# Tuning a nanobody against a putative thioesterase

The target was a putative thioesterase from Eubacteriales, possibly one domain of the full protein.

Target sequence: MSKWYHEKHIVEFNECDPSKTVYNSKYFVWFENSRFAIAEQVQLSSYVEKIAREQGDSIIFPVLEAECKFLLPIPMGTHLILRTKLEKPKAAKLVFKHIATGEFDGKEYAVATTTVGVLSAKNGLHMSLDDNFKKLINDYLES

Starting nanobody: DVQLQASGGGSVQAGGSLRLSCVASQNISSFRSIGWYRQVPGSQRERVALILRSNIIYAGSVEGRFTISRDNAKNSIYLQMNNLKPEDSAVYYCRAFLRGYYWGQGTQVTVSS

A model of the two together, with the target as the first chain:
Amino acid sequence: MSKWYHEKHIVEFNECDPSKTVYNSKYFVWFENSRFAIAEQVQLSSYVEKIAREQGDSIIFPVLEAECKFLLPIPMGTHLILRTKLEKPKAAKLVFKHIATGEFDGKEYAVATTTVGVLSAKNGLHMSLDDNFKKLINDYLES
Amino acid sequence: DVQLQASGGGSVQAGGSLRLSCVASQNISSFRSIGWYRQVPGSQRERVALILRSNIIYAGSVEGRFTISRDNAKNSIYLQMNNLKPEDSAVYYCRAFLRGYYWGQGTQVTVSS
């Protein structure tokens, strides 16, 4: 079973181009907001603080790759349900799947994937997750 | 800088109630997260309750007993703590995220048997 984060969003005027449909870049703002919410639920900030305290290292989570399929244009005023899941990690990458659907019309407007790395100031981009990090992610996924 | 001022701690007998308040120095509707953490001596701060954009999260040990709420007009969040237990004794901190994390000063909650 997948753990989906859900968020409602009403498309605003300032998110739309002159055709009154959403600019491509605004989808990625929505996806980033959902990833932030998941990061808070995972408690990634606690992990970062622990590594800084115990190892003197600075950890950040850069986006490595983002892909969005724009299936249907989204009109201004659309009521969206934004769904995001963090996949169980197999490597030192956090893979997020995103789906944007219409709350009232049920239309699937977009599907996306965001891949996020683990970047250490001391060691560069991680190739594998440490056990504490894996446990933190797994605890979130099983909760 | 965001400033957070927590209050409402105190001593109470088990089964009692307390209400914590946290006032922010600016509009709390702009925060990406805001909530309550607690810490007992010798332990790491633990999350108690958190408001995320459209969701609220509770620690399992407090779910059903504690309620977090917000009042945007007063730039405040609250933690209503009911049916308090001795294991709820801790220093309680409010924390917010805007572009970084900001912590208030702690307020002591002591629950006696």

Residues are numbered sequentially along each chain, not by an antibody scheme. Every structure and outcome here was computed, and nothing was measured in a lab.

The starting design lay across a helical stretch of the target. In CDR1, R32 formed a salt bridge with target E32, hydrogen-bonded to N33 and rested on F36. The binder's S33, R95 and Y101 converged on target E40, while F97 leaned on target F36. In CDR2, L52 covered target A37 and E40, I57 met target Q41, R53 paired with target E7, and N55 hydrogen-bonded to target Y5 and the H6 backbone.

## R to Y at position 32, N to L at 55, I to V at 57 and F to S at 97

The predicted verdict on this mutant was a severely impaired binder, with no reliable pose. The mutations removed R32's charge, N55's hydrogen-bonding amide and F97's ring, and shortened the side chain beside target Q41. The blame could not be divided among them, and the starting design remained the running best.

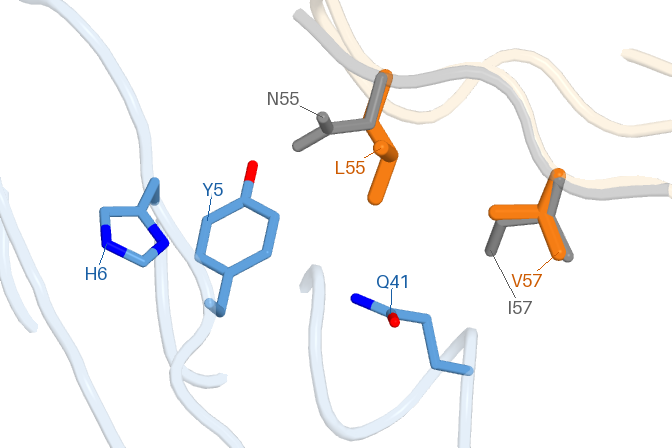
N to L at 55 and I to V at 57, overlaid on the earlier pose near target Y5, H6 and Q41, with old side chains gray, new ones orange and target residues blue. In every panel, a dashed line is a polar contact in that particular model; the discussion ignores those that don't recur across predictions.

## R to P at position 32 and N to F at 55

Relative to the running best, this pair was predicted to strongly disfavor complex formation. No convincing pose emerged. Proline cannot pair with target E32 and restricts the loop backbone, while phenylalanine cannot reproduce N55's hydrogen bonds to the target strand.

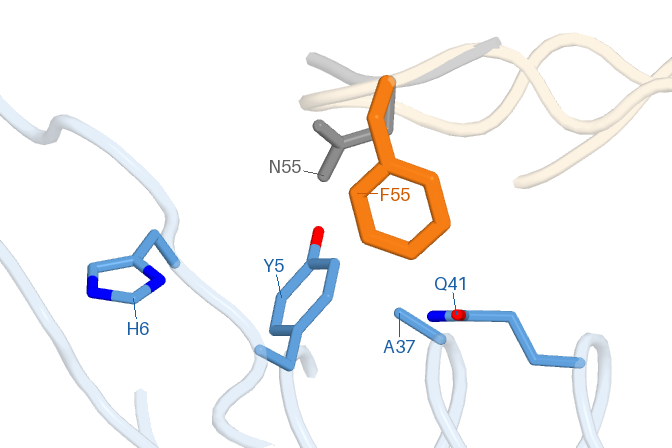
N to F at 55, overlaid on the earlier pose near target Y5, H6, A37 and Q41.

## L to D at position 50 and N to I at 55

Owing to these mutations, the modelled complex weakened greatly. L50 had grazed target E40, but D50 made no lasting contact, perhaps because like charges repel. I55 gave up the bonds to target Y5 and H6 and only brushed N33. The binder shifted, and its S33 lost hold of target F36 and E40.

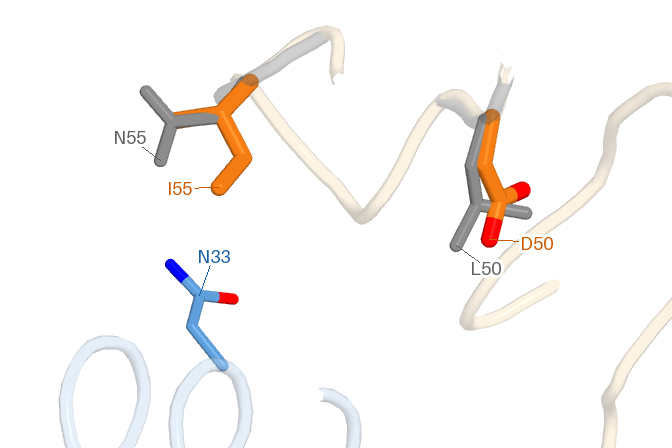
N to I at 55 and L to D at 50 near target N33, with the old binder overlaid on the new pose.

## S to T at position 29 and R to S at 99

The predicted verdict was an equivalent binder. Neither position engaged the target consistently before or after, which probably explains the tolerance, although some contacts elsewhere rearranged. The starting design was retained.

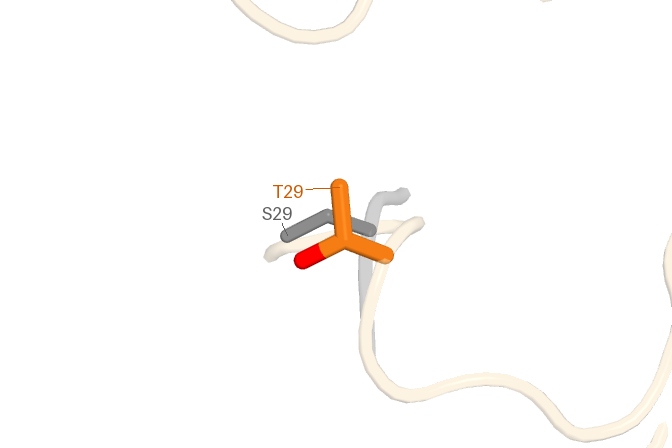
S to T at 29, with no target residue close enough to draw.

## R to F at position 53

This CDR2 mutation was predicted to favor complex formation, and the mutant became the running best. R53 had paired with target E7 and lain against N33, whereas F53 settled against target N33, F36 and A37. The binder's S54 and N55 picked up hydrogen bonds to E7. The salt bridge was evidently dispensable, possibly because these neighbors could satisfy the acid instead.

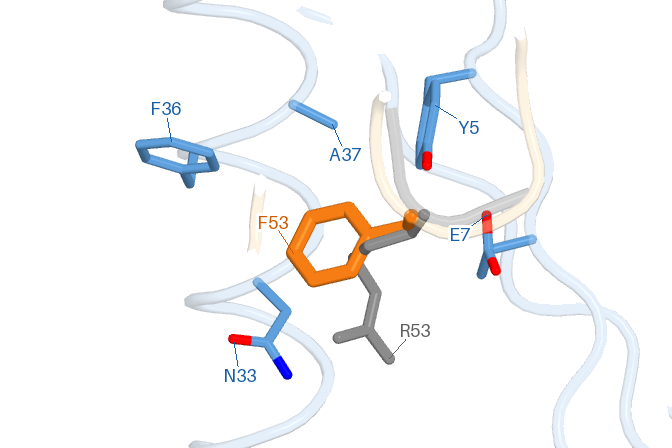
R to F at 53, with target Y5, E7, N33, F36 and A37.

## I to T at position 34, S to R at 54, I to T at 56 and I to M at 57

With these mutations, the modelled complex weakened. Positions 34 and 56 had no consistent target contact either way. R54 turned serine's hydrogen bond with target E7 into a salt bridge and reached H9, V29 and W30, but M57 lost touch with target Q41. The pose moved, separating R32 from its hydrogen-bond partner, target N33. The new contacts apparently did not repay the losses.

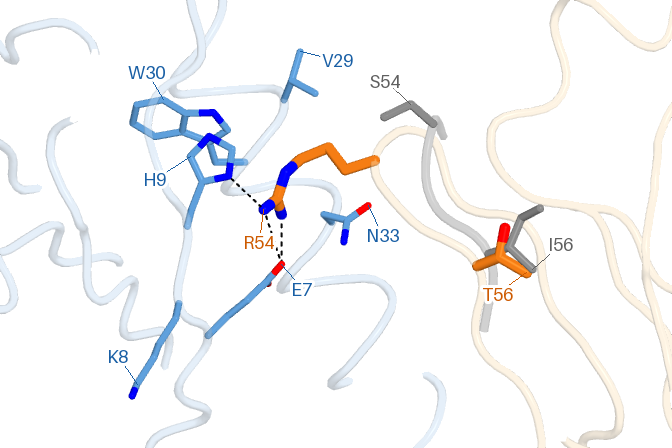
S to R at 54 and I to T at 56 near target E7, H9, V29 and W30, with the old binder overlaid on the new pose.

## L to R at position 50 and S to N at 54

The predicted verdict was a badly impaired binder that could not be placed with confidence. Arginine might seem a natural partner for nearby target E40, but its length may have crowded that spot. Position 54, which had hydrogen-bonded to target E7, changed too, so the cause stayed uncertain.

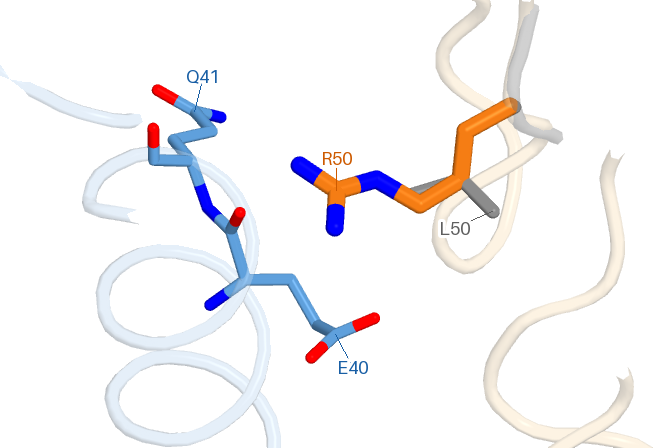
L to R at 50, overlaid on the earlier pose near target E40 and Q41.

## F to L at position 31 and S to R at 54

Relative to the running best, these mutations appeared to strongly disfavor the predicted complex. Position 31 made no regular target contact as either residue. R54 abandoned target E7 for a salt bridge with E12, and the binder shifted, again losing the bond from R32 to target N33. Arginine at 54 had now twice accompanied a displaced pose, though never as a lone mutation.

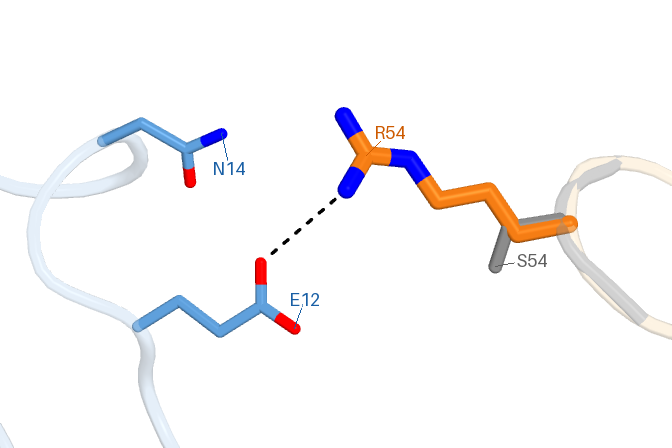
S to R at 54 near target E12 and N14, with the old binder overlaid on the new pose.

## S to H at position 54, I to D at 57, R to H at 95 and R to S at 99

Owing to this set, the modelled complex strengthened, and all four mutations were carried forward. D57 kept isoleucine's contact with target Q41 and added a hydrogen bond, a sensible match for an amide. In CDR3, R95 had formed a salt bridge with target E40 and a hydrogen bond with S45; the more compact H95 lay against E40 and hydrogen-bonded to it.

H54 only skimmed target E7 and K8, and S99 remained out of contact. Framework Y37 newly reached the target's E40 backbone and Q43. A closer fit around E40 and Q41 was a plausible explanation, but no single mutation could be credited.

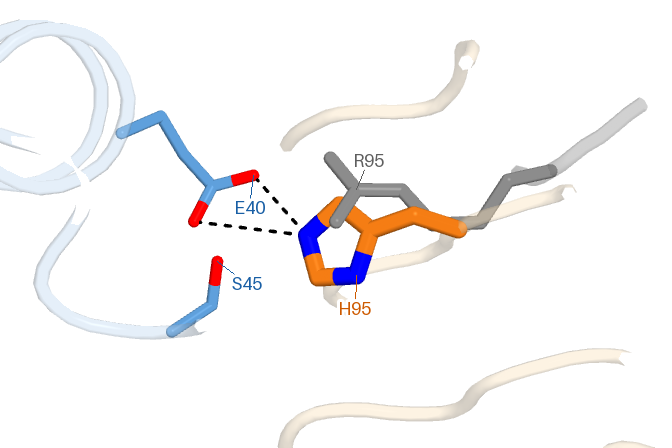
R to H at 95, with target E40 and S45.

## R to N at position 32

The predicted verdict was an impaired binder. N32 still rested on target F36 but, being short and neutral, lost the salt bridge to target E32. Because this mutation came alone, it suggested that the charge pair was useful.

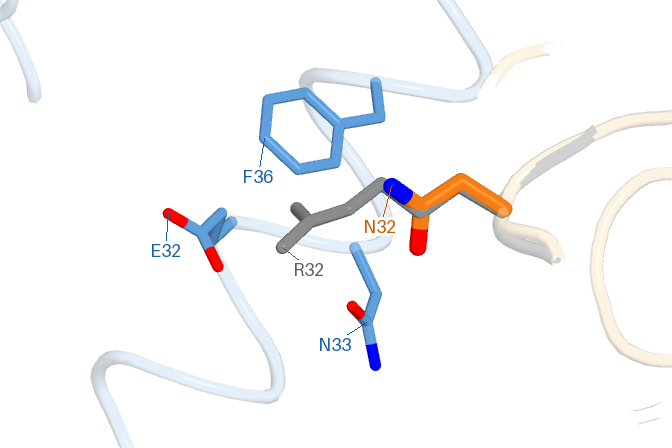
R to N at 32, with target E32, N33 and F36.

## R to V at position 32 and Y to Q at 101

Compared with the running best, this pair was predicted to heavily disfavor complex formation. No trustworthy pose was found. Valine removed the charge facing target E32, and glutamine removed the CDR3 ring that lay on target S45 and V48.

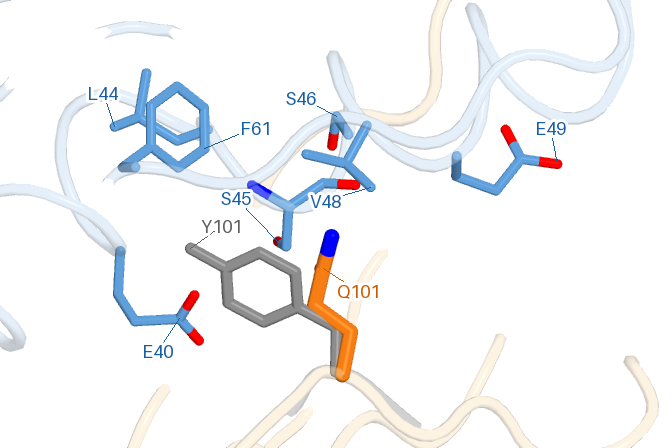
Y to Q at 101, overlaid on the earlier pose near target E40, S45, V48 and E49.

## Y to R at position 101

Owing to this mutation alone, the modelled complex weakened sharply. R101 gained a salt bridge to target E40 and a hydrogen bond to S45, but left V48. Meanwhile the binder's S33 lost its contacts with E40, and Y37 lost its bond to that residue's backbone. Arginine seemed to disturb the existing network while giving up tyrosine's flat packing surface.

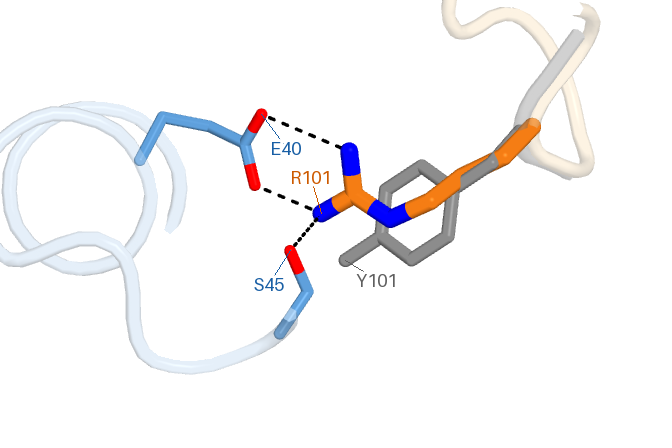
Y to R at 101 near target E40 and S45, with the old binder overlaid on the new pose.

## Y to Q at position 101

The predicted verdict was a greatly impaired binder. Even with R32 intact, glutamine here left no dependable pose. Since charged and neutral polar replacements had both fared poorly, the aromatic ring against target S45 and V48 was probably what mattered.

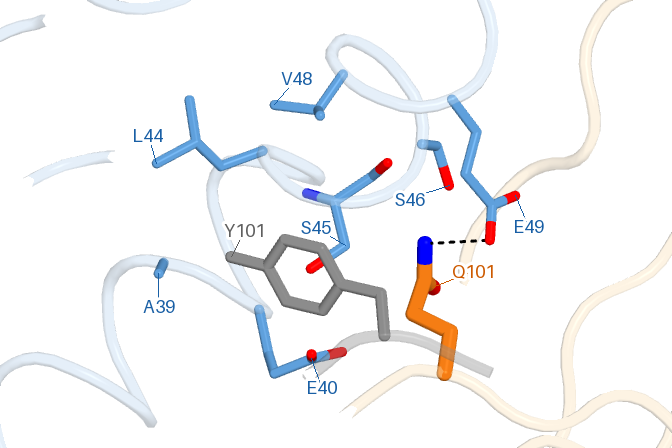
Y to Q at 101, with target E40, L44, S45 and V48.

## F to G at position 53 and G to E at 100

Relative to the running best, these mutations were predicted to favor complex formation, and both were kept. The contacts did not explain why. F53 by now rested only on target N33, G53 made no persistent contact, and neither residue at 100 engaged the target. F97 also lost a contact with target E40. Glycine may have relaxed CDR2, but its effect was not separated from that of E100.

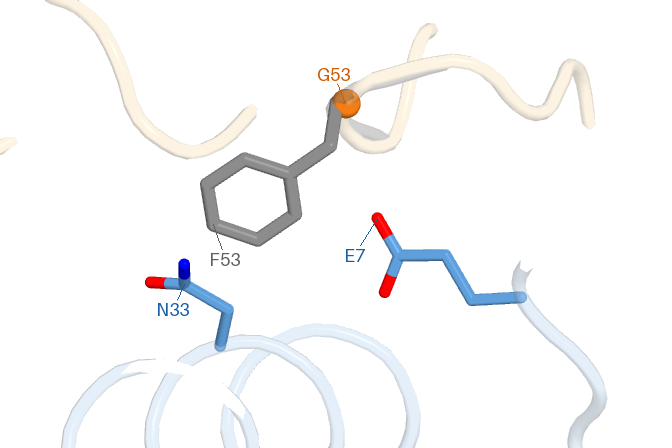
F to G at 53, with target E7 and N33.

## F to L at position 31, H to R at 54, D to I at 57 and H to R at 95

With this combination, the modelled complex weakened drastically and had no credible pose. Positions 57 and 95 reverted to their starting residues, giving up D57's hydrogen bond to target Q41 and H95's fit against target E40. However, L31 and R54 had already appeared together in a much poorer mutant, so the reversions were not necessarily responsible.

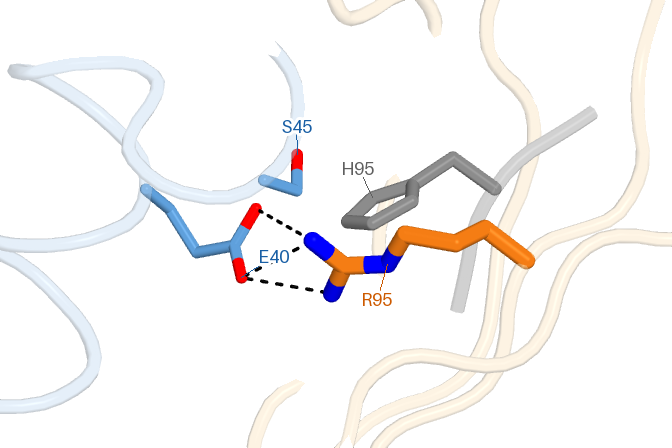
H to R at 95, with target E40 and S45.

## S to Y at position 33 and H to N at 54

The predicted verdict was a heavily impaired binder. Like serine, Y33 touched and hydrogen-bonded to target E40, while N54 lost histidine's faint contact with the target strand. Elsewhere, L52 came off E40, Y37 exchanged that residue's backbone for its side chain, and framework Q44 lost its bond to target N132. The bulky ring may have pushed its neighbors out of place.

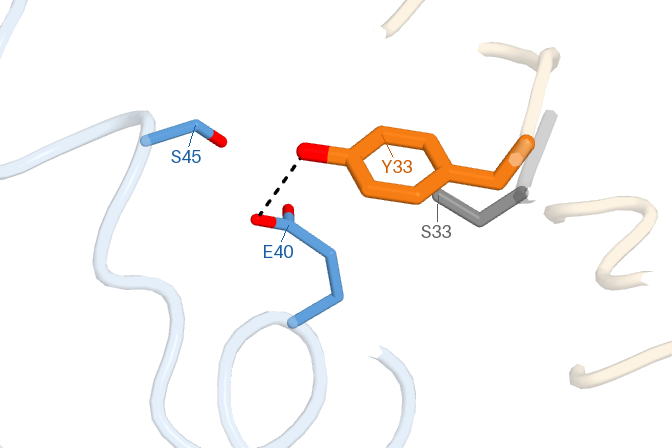
S to Y at 33, with target E40 and S45.

## L to E at position 52 and F to T at 97

Relative to the running best, this pair was predicted to strongly disfavor complex formation, leaving no clear pose. L52 had lain across target A37, E40 and Q41, where glutamate would put acid against acid. T97 removed the ring that met target F36. Either could have been costly.

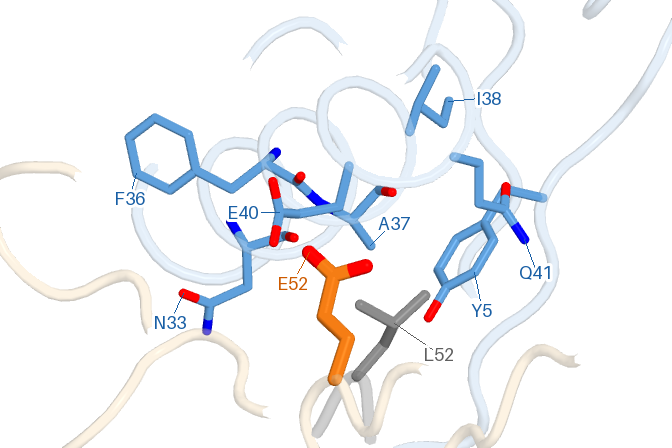
L to E at 52, overlaid on the earlier pose near target F36, A37, E40 and Q41.

## What this target wants from a binder

The best design overall carried G53, H54, D57, H95, S99 and E100. It was predicted to bind far better than the start, with a confidently modelled interface.

Final nanobody: DVQLQASGGGSVQAGGSLRLSCVASQNISSFRSIGWYRQVPGSQRERVALILGHNIDYAGSVEGRFTISRDNAKNSIYLQMNNLKPEDSAVYYCHAFLSEYYWGQGTQVTVSS

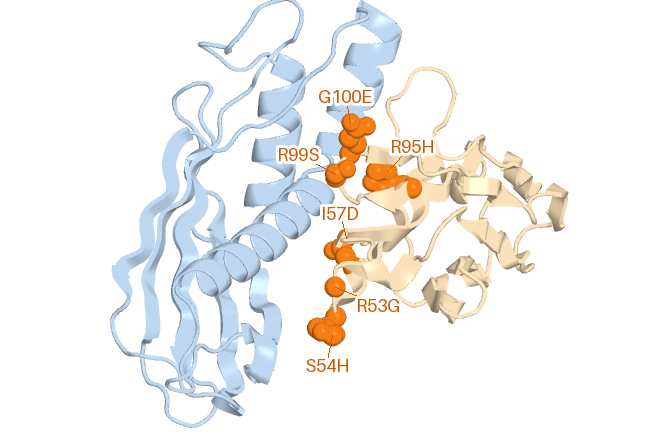
The final complex, with the target pale blue, the binder pale orange and side chains that differ from the start as orange spheres.

The predictions favor a binder that surrounds target E40 with compact hydrogen-bonding side chains, S33 and H95, flanked by nonpolar L50 and L52. Single mutations give the clearest support to a long, positive residue at 32, facing target E32, and an aromatic one at 101, over target S45 and V48.

Evidence from combined mutations also favors F97 against target F36, N55 bonding to the target strand, and D57 beside target Q41. The framework contributes as well: Y37, Q44, R45, R47 and W103 line the target stretch from E40 to K50, with R45 pairing with target E49. Position 53 needs no large side chain, and 29 and 99 appear tolerant.

The predictions argue against charges at 50 or 52, bulk at 33, arginine or asparagine at 54, and nonpolar residues at 55, though each was tested only alongside other mutations. They also discourage chasing salt bridges: new ones from positions 54 and 101 came with disrupted contacts and weaker predicted binding.